User: The target is EthD, an ethyl tert-butyl ether degradation protein from Comamonadaceae.

Target sequence: MTRYASMVLANPVPGREDAFNDWYTHVHIPDVLTIDGIVAATRYRLVAQRGGDPAIAGFSYLTIYEIETDDLRRVFRTLVARMGTALMPMSDAIAPERAFYDWEVLGPRVLADRAGVAAAAGARELPDAAVSEESA

Starting nanobody, numbered sequentially: EVQLVESGGGLVQPGGSLRLSCAASDYISNFDYMGWYRQAPGKGREFVAAIYSDGDTFYADSVKGRFTISRDNSKNTVYLQMNSLRAEDTAVYYCAAFRFSGSFPLYWGQGTQVTVSS

Structure prediction before any mutation:
Amino acid sequence: MTRYASMVLANPVPGREDAFNDWYTHVHIPDVLTIDGIVAATRYRLVAQRGGDPAIAGFSYLTIYEIETDDLRRVFRTLVARMGTALMPMSDAIAPERAFYDWEVLGPRVLADRAGVAAAAGARELPDAAVSEESA
Amino acid sequence: EVQLVESGGGLVQPGGSLRLSCAASDYISNFDYMGWYRQAPGKGREFVAAIYSDGDTFYADSVKGRFTISRDNSKNTVYLQMNSLRAEDTAVYYCAAFRFSGSFPLYWGQGTQVTVSS
């Protein structure tokens, strides 16, 4: 099976942020997670934009779905078949403009090695501020 | 904003045929999917059929072999040919369109009534 991340950018209708977040978290995500091949979801709120492409600017919310499948088109076909039906009701609190990006996973999740990081930083002859900030 | 306008609904006898049309106000080649959904009285909306931008199609099990979805990019129109109609096909039929790249809304039409009755 191949692993993907599906990135969904969205906004609430102005003045409807609480309803949007309630629906998204408690209704929408559980519905989406019933689709075979979608194995997890994480929601994010924008805290800062450090530059960016004007074409995707203006979204305050992101959901990342983790997908494991050998047929990604089937996963999205199922989503199309359910969205807007009784199986996946949409809210009037979500603004109609959304953006979707699908990414293939290139490798395993790499975790920080805190002991190794401290040792490596101490071994490098860095400017004095960097050495004084590193400890194991 | 994209407008979708359905037409071709009507009253038909069981075993009869109808062809629905969905005219779009934008190039239909710009959408990743276009499709048909339906809602019977007192029921939730359900999926009927969809067509990818590359021409690949998929159908709800209840309509496979009886319904055919197609597209004509030159007319910005998607069609639903409905054959061997049954009473349970009675519903308002809605056209919908998706685009998956960049900024993306789900567009819906206003619906067209199909009634299968003797």
């Amino acid at each position: 099976m191949t692993r993907y991340a599906s990135m969904v950018l969205a906004n609430p209708v102005p003045g409807r942020e609480d309803a949007f977040n309630d629906w998204y978290t408690h209704v929408h995500i559980p519905d989406v997670l019933t689709i075979d091949g979608i194995v997890a979801a994480t929601r994010y709120r924008l805290v800062a934009q450090r530059g960016g492409d004007p074409a995707i600017a203006g979204f305050s919310y992101l959901t990342i779905y983790e997908i494991e499948t050998d047929d990604l088109r089937r996963v999205f076909r199922t989503l199309v078949a359910r969205m807007g039906t009784a199986l996946m009701p949409m809210s009037d609190a979500i603004a109609p403009e959304r953006a979707f990006y699908d990414w293939e996973v290139l490798g395993p999740r790499v975790l920080a090695d805190r002991a190794g990081v401290a040792a490596a930083a101490g071994a490098r002859e860095l400017p004095d501020a960097a050495v004084s900030e590193e400890s194991a | 904003e994209v407008q979708l306008v359905e037409s071709g609904g009507g009253l038909v006898q069981p075993g009869g045929s109808l062809r629905l049309s969905c005219a779009a106000s934008d190039y239909i080649s710009n959408f990743d999917y276009m499709g048909w959904y339906r809602q019977a009285p007192g029921k939730g909306r359900e999926f009927v059929a969809a067509i990818y931008s590359d021409g690949d199609t998929f159908y709800a099990d209840s309509v496979k072999g009886r319904f055919t979805i197609s597209r004509d990019n030159s007319k910005n129109t998607v069609y639903l040919q409905m054959n061997s109609l049954r009473a349970e096909d009675t519903a308002v039929y809605y056209c919908a369109a998706f685009r998956f790249s960049g900024s993306f809304p789900l567009y819906w039409g206003q619906g067209t009534q199909v009634t299968v009755s003797s």

Reply: All structures and binding outcomes here are computed predictions, not laboratory measurements.

User: In the binder's CDR3, Phe100 only grazes the target's Val80 and Phe100. Is the F100L mutant predicted to be a stronger binder?

Reply: No, it should bind about as well. Leucine just brushes the target's Phe100, so the ring probably contributes little here. The starting design remains the baseline.

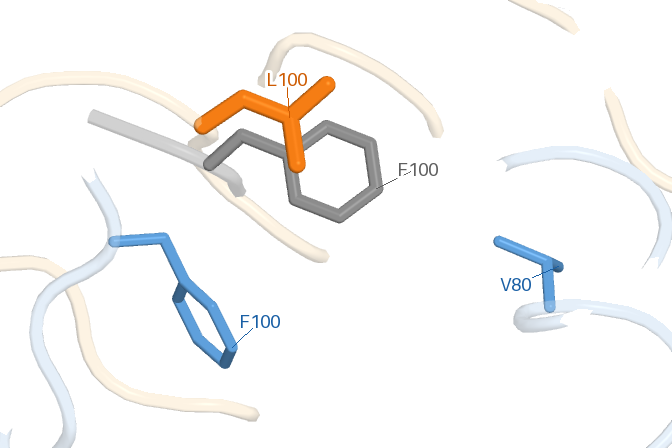
F100L near target Val80 and Phe100, with the old side chain gray, the new one orange and target residues blue. The close-ups each come from a single predicted structure, whose polar contacts are dashed; only those that persist from model to model count as bonds in the text.

User: Binder Phe104, also in CDR3, makes a backbone-to-backbone hydrogen bond with target Arg98. Would F104E be expected to raise or lower binding?

Reply: Neither; it likely leaves binding unchanged, and the baseline stays. Glutamate only skims target Pro96, and the hydrogen bond no longer appears. The contacts don't explain why that costs so little.

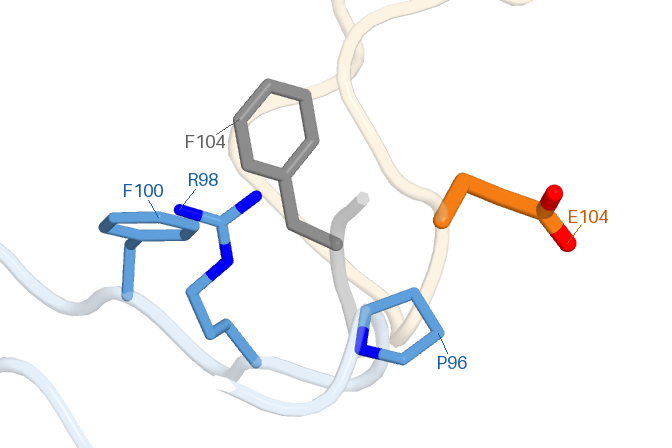
F104E with target Pro96, Arg98 and Phe100.

User: Asp54, in the binder's CDR2, forms a salt bridge with Arg73 on a target helix. Is D54H predicted to strengthen or weaken binding?

Reply: Weaken it, so the swap is dropped. The mutant can't be placed reliably on the target. Histidine is bulkier and mostly neutral, and presumably can't replace a carboxylate paired with arginine.

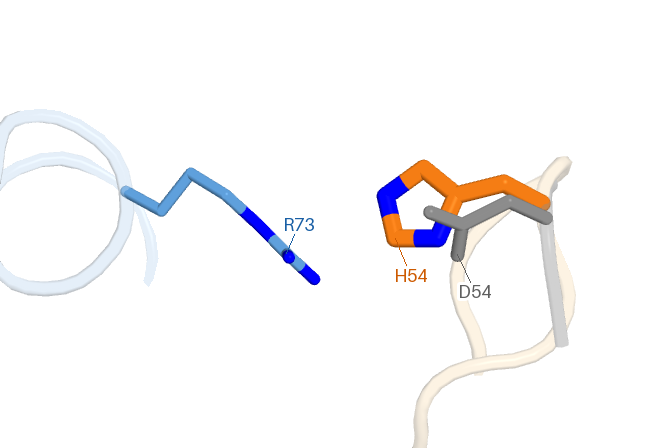
D54H beside target Arg73.

User: Binder Tyr33, in CDR1, rests against target Val80. Would Y33L damage the modelled interface?

Reply: No, binding likely holds, and we keep the same baseline. Leucine still meets Val80, and the binder's Phe100 now settles against it too. An aromatic ring seems unnecessary for covering this small hydrophobic side chain.

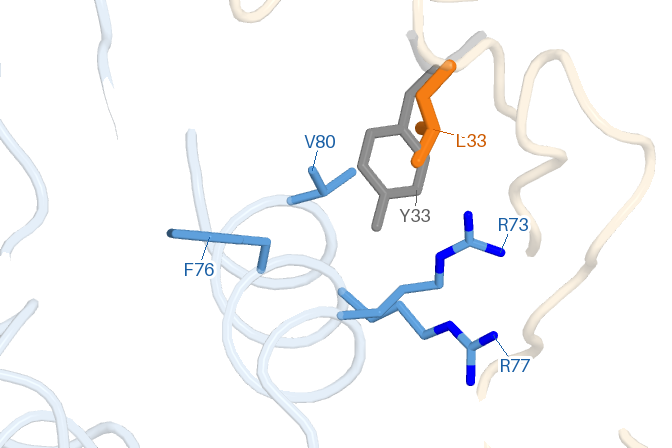
Y33L among target Arg73, Phe76, Arg77 and Val80.

User: Gly102, in the binder's CDR3, lightly touches target Arg98, Ala99 and Phe100. Should we expect G102D to engage the target more strongly?

Reply: No, less strongly by the prediction, so glycine stays. No dependable binding pose emerges. Despite the nearby arginine, the loop may need glycine's flexibility, or lack room for a side chain.

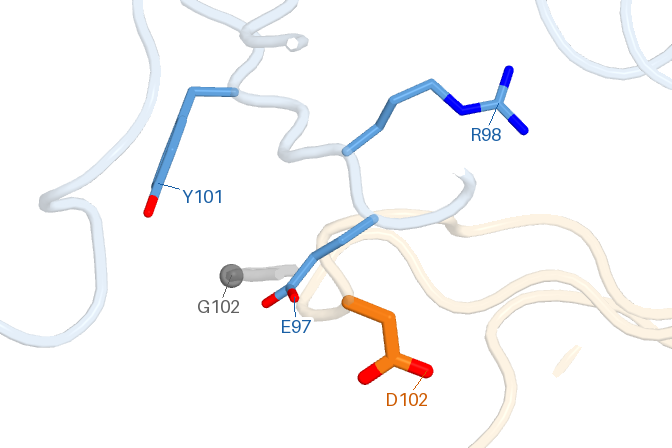
G102D laid onto the baseline's pose, near target Glu97, Arg98 and Tyr101.

User: Back to binder Tyr33, lying against target Val80. Is Y33F a stronger binder in the predictions?

Reply: No, it comes out about the same, and the baseline stands. Phenylalanine keeps the Val80 contact, suggesting that the tyrosine hydroxyl adds little.

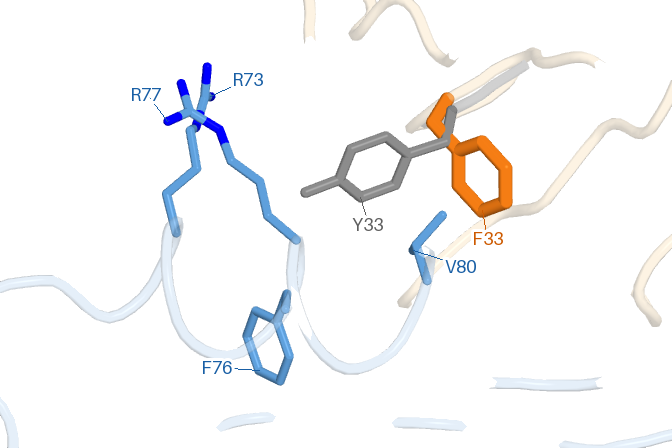
Y33F with target Arg73, Phe76, Arg77 and Val80.

User: The binder's CDR3 Phe98 leans on Met83 in a target loop. Would F98K be expected to raise or lower binding?

Reply: Lower it, most likely, so it isn't kept. The mutant's placement becomes uncertain. Lysine probably brings a charge into a hydrophobic patch, where shedding its surrounding water is costly.

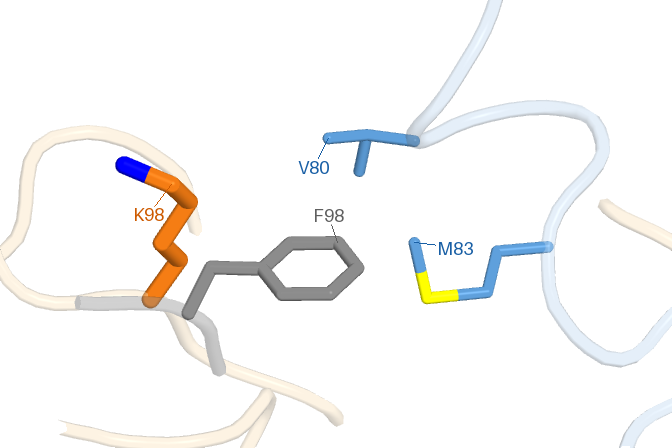
F98K near target Val80 and Met83.

User: In CDR3, binder Ser103 contacts target Glu97, and binder Pro105 contacts target Pro96. Are S103R and P105I together predicted to strengthen or weaken binding?

Reply: They are predicted to strengthen it, and this mutant becomes the baseline. Arg103 keeps the Glu97 contact and adds a salt bridge, while Ile105 has no consistent partner. Binder Phe104 now nestles against target Met83 and Arg98, though binder Phe58 leaves Val80. The new charge pair is a plausible reason, but neither swap is tried alone.

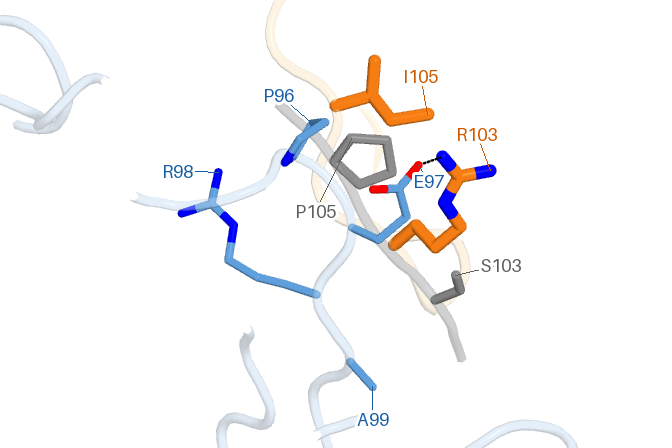
S103R and P105I along target Pro96, Glu97, Arg98 and Ala99.

User: Binder Asp54 pairs with target Arg73, its CDR2 neighbour Asp56 now with Arg77, and Arg103 with Glu97. Would combining D54Q, D56T and R103W damage the modelled interface?

Reply: Yes, binding likely suffers badly, so all are discarded. The prediction settles on no trustworthy arrangement. Stripping charges from both CDR2 and CDR3 probably removes important anchors, though the blame can't be divided among the swaps.

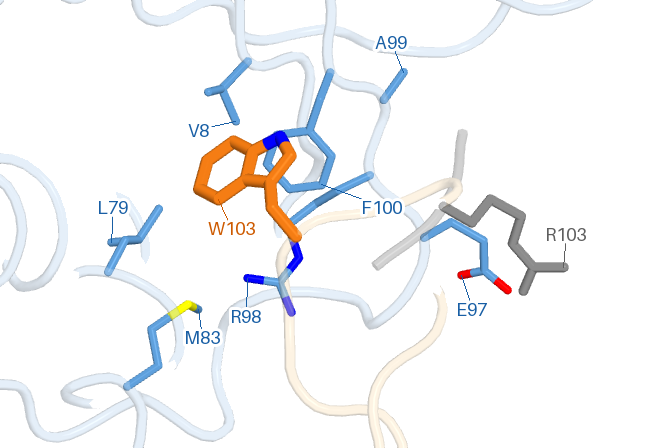
R103W laid onto the baseline's pose, near target Met83, Glu97, Arg98 and Phe100.

User: Phe58, in the binder's CDR2, sits against target Ala81. Is F58E expected to let the binder engage more strongly?

Reply: Yes, far more strongly by the prediction, making this the new baseline. Glu58 itself holds no lasting contact, but binder Asp54 gains a salt bridge with target Arg77, and Ile105 reaches Glu97. Extra negative charge may suit the arginine-bearing helix, or removing the ring may let the binder seat better.

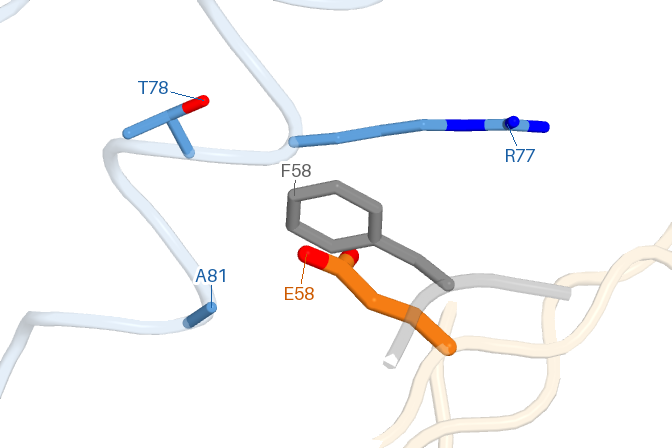
F58E near target Arg77, Thr78 and Ala81.

User: Binder Tyr33 touches target Val80, and Tyr52 in CDR2 lies against target Arg77. Is the mutant with Y33W and Y52W predicted to be a stronger binder?

Reply: No, a much weaker one, so both tyrosines stay. The binder shifts, with Trp33 grazing target Phe76 and Trp52 meeting Arg73. Framework residue Tyr37 moves its hydrogen bond from the backbone of target Val80 to that of Arg77, and framework Arg45 loses its backbone bond to target Ala86. Together, the larger rings may be too bulky for the original fit.

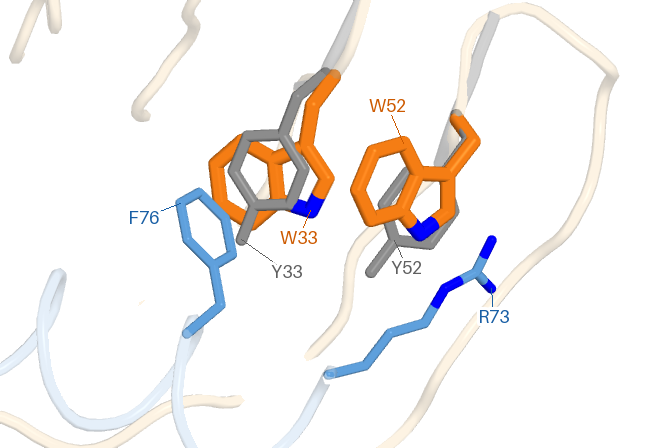
Y33W and Y52W near target Arg73 and Phe76, with the old binder laid onto the new pose.

User: Take binder Tyr52 alone, still against target Arg77. Would Y52G be expected to raise or lower binding?

Reply: Lower it sharply, most likely, and the baseline is unchanged. Glycine makes no stable contact. Binder Tyr33 picks up Arg77, and the Phe100 residues of the two chains meet, apparently without compensating. Tyrosine probably offers the arginine a well-sized flat surface, and may also steady CDR2.

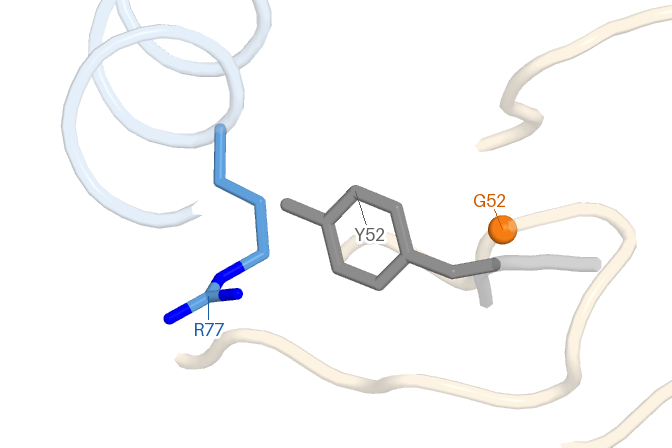
Y52G beside target Arg77.

User: Binder Tyr33 contacts target Val80, and Ile105 contacts Glu97. Binder Arg103 forms a salt bridge with Glu97, touches Phe59 and hydrogen-bonds to the Ala55 backbone. Are Y33E, R103K and I105V together predicted to strengthen or weaken binding?

Reply: Weaken it, so none carries forward. Glu33 merely brushes target Phe76, Lys103 touches Glu97 without the salt bridge, and Val105 loses its hold. The binder shifts, breaking the framework hydrogen bonds to target Val80 and Ala86, although Arg45 finds the Ala81 and Met83 backbones. Lysine may be unable to reproduce arginine's broad network, but the other swaps could matter as much.

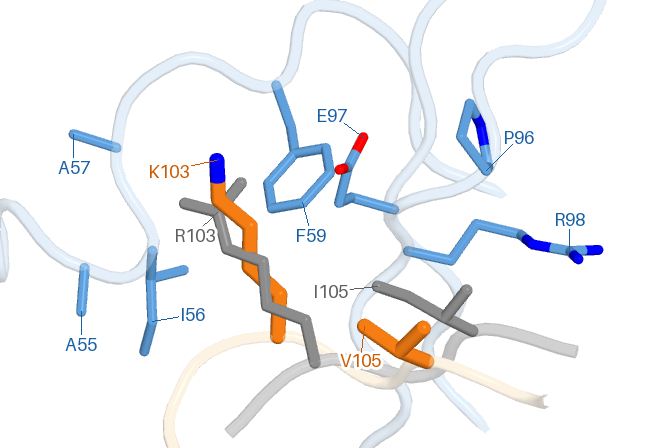
R103K and I105V near target Ala55, Phe59, Pro96 and Glu97.

User: Would Y33R, replacing the binder tyrosine that covers target Val80, damage the modelled interface?

Reply: No, it likely benefits binding, and it becomes the baseline. Arg33 still lies against Val80, joined by binder Phe100 and Phe104. Binder Glu58 now contacts target Arg77, while Asp54 loses its bridge to that residue. Arginine's long stem can supply nonpolar contact, but leucine and phenylalanine also reach Val80 without a gain, so the benefit may come from how the neighbours settle.

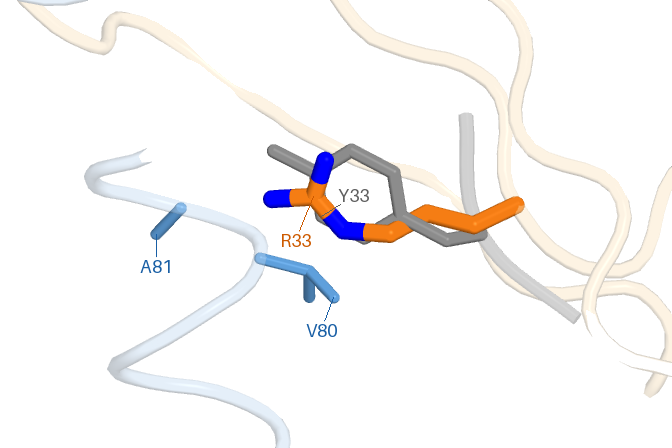
Y33R with target Val80 and Ala81.

User: Binder Arg33 now touches target Val80, and binder Phe100 touches Phe76 and Val80. Should R33L with F100W let the binder engage more strongly?

Reply: No, the prediction is far weaker engagement, so both are rejected. Leu33 keeps Val80, but Trp100 keeps only Phe76. Binder Phe104 leaves Val80, Glu58 leaves Arg77, and Tyr37 loses a hydrogen bond to the Ala81 backbone. Leucine at 33 is tolerated in the starting design, so this may reflect losing arginine's benefit, crowding by tryptophan, or both.

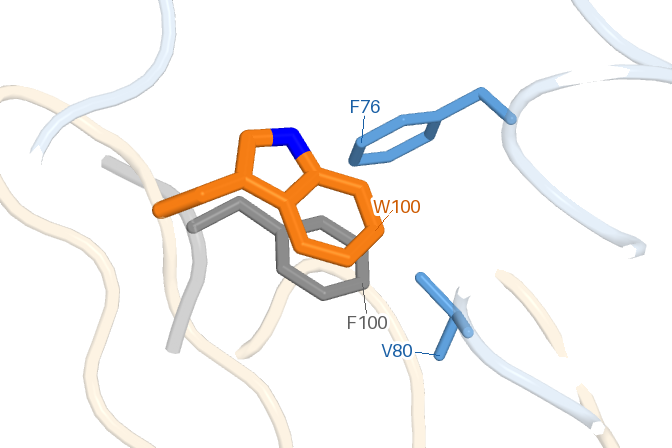
F100W beside target Phe76 and Val80.

User: In the binder's CDR3, Phe98 now rests on target Val80, Ser101 has no regular partner, and Leu106 skims Met83. Is the mutant with F98L, S101R and L106M a stronger binder in the predictions?

Reply: Yes, stronger, and it takes over as the baseline. Leu98 keeps Val80, Arg101 also lacks a partner, and Met106 grazes Val80 and Met83. Binder Phe104 gains target Phe76, while binder Phe100 lets go of Val80. Unlike lysine, leucine keeps position 98 hydrophobic. Subtle repacking may explain the gain, but no single swap can be credited.

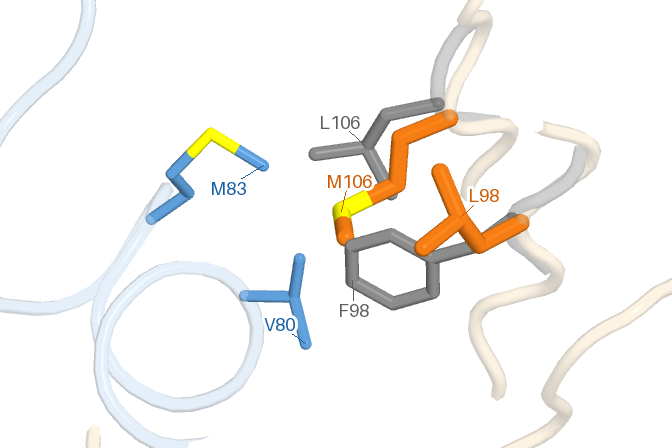
F98L and L106M near target Val80 and Met83.

User: Binder Asp56 forms salt bridges with target Arg73 and Arg77. Binder Phe104 is surrounded by target Phe76, Val80, Met83, Arg98 and Phe100, and bonds to the Arg98 backbone. Would D56N with F104W be expected to raise or lower binding?

Reply: Lower it greatly, most likely, so the baseline stays. No convincing pose is found. Asparagine lacks the charge for those bridges, and tryptophan may overfill the pocket; either could be responsible. Position 104 tolerates glutamate in the starting design, but it is much more enclosed now.

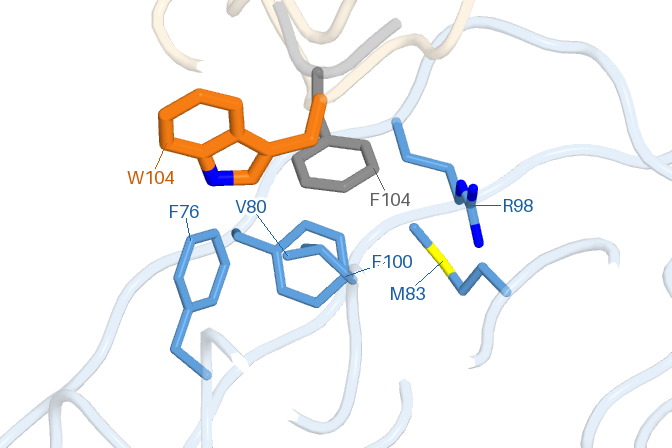
F104W laid onto the baseline's pose, among target Phe76, Val80, Met83, Arg98 and Phe100.

User: Binder Asp54 still pairs with target Arg73. Is D54K predicted to strengthen or weaken binding?

Reply: Weaken it severely, so aspartate is retained. The binder changes position, and Lys54 finds nothing to hold. Reversing the charge probably turns attraction to Arg73 into repulsion. Along with the histidine result, this suggests that the position needs a negative charge.

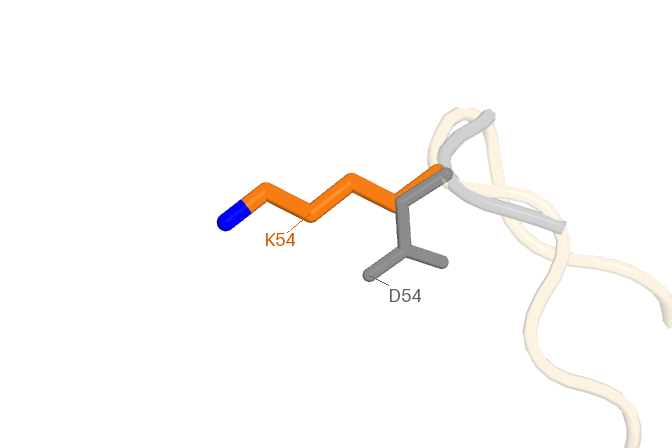
D54K, with the old binder laid onto the new pose and no target residue close enough to be drawn.

User: Which design comes out best overall?

Reply: The one carrying Y33R, F58E, F98L, S101R, S103R, P105I and L106M. It is predicted to bind far better than the start, with a confidently modelled interface.

Final sequence: EVQLVESGGGLVQPGGSLRLSCAASDYISNFDRMGWYRQAPGKGREFVAAIYSDGDTEYADSVKGRFTISRDNSKNTVYLQMNSLRAEDTAVYYCAALRFRGRFIMYWGQGTQVTVSS

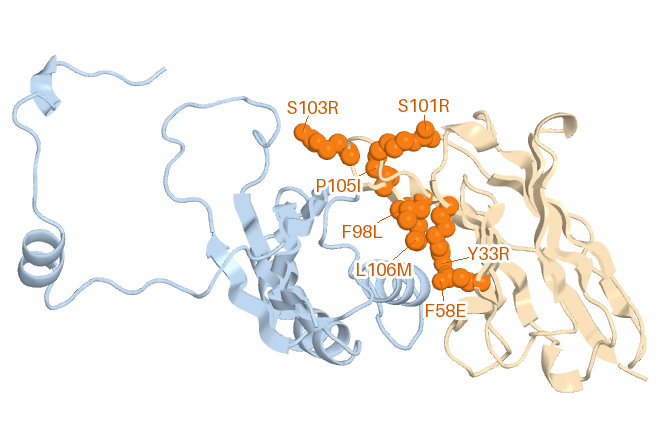
The whole final complex, with the target pale blue, the binder pale orange and side chains that differ from the start as orange spheres.

User: So what does this target want from a binder?

Reply: The predictions favor charge pairs flanking a hydrophobic centre. Target Arg73 and Arg77 are best met by an acidic CDR2, with Asp54 and Asp56 forming salt bridges, Glu58 alongside and Tyr52 against Arg77. On the other flank, target Glu97 pairs with binder Arg103, which also touches target Phe59.

In the centre, target Phe76, Val80 and Met83 suit moderately sized nonpolar side chains, supplied by binder Leu98, Phe100 and Phe104. Arginine is the favored residue at binder position 33, against Val80. Backbone hydrogen bonds complete the modelled fit: binder Phe104 to target Arg98, framework Tyr37 to Val80 and Ala81, and framework Arg45 to Gly84 and Ala86.

The predictions argue against removing or reversing the binder's charge at 54, cutting Tyr52 down to glycine, and putting lysine at 98 or aspartate at 102. Every mutant with an added tryptophan also fares much worse, though always alongside other swaps, so extra bulk is a suspected hazard rather than an isolated cause.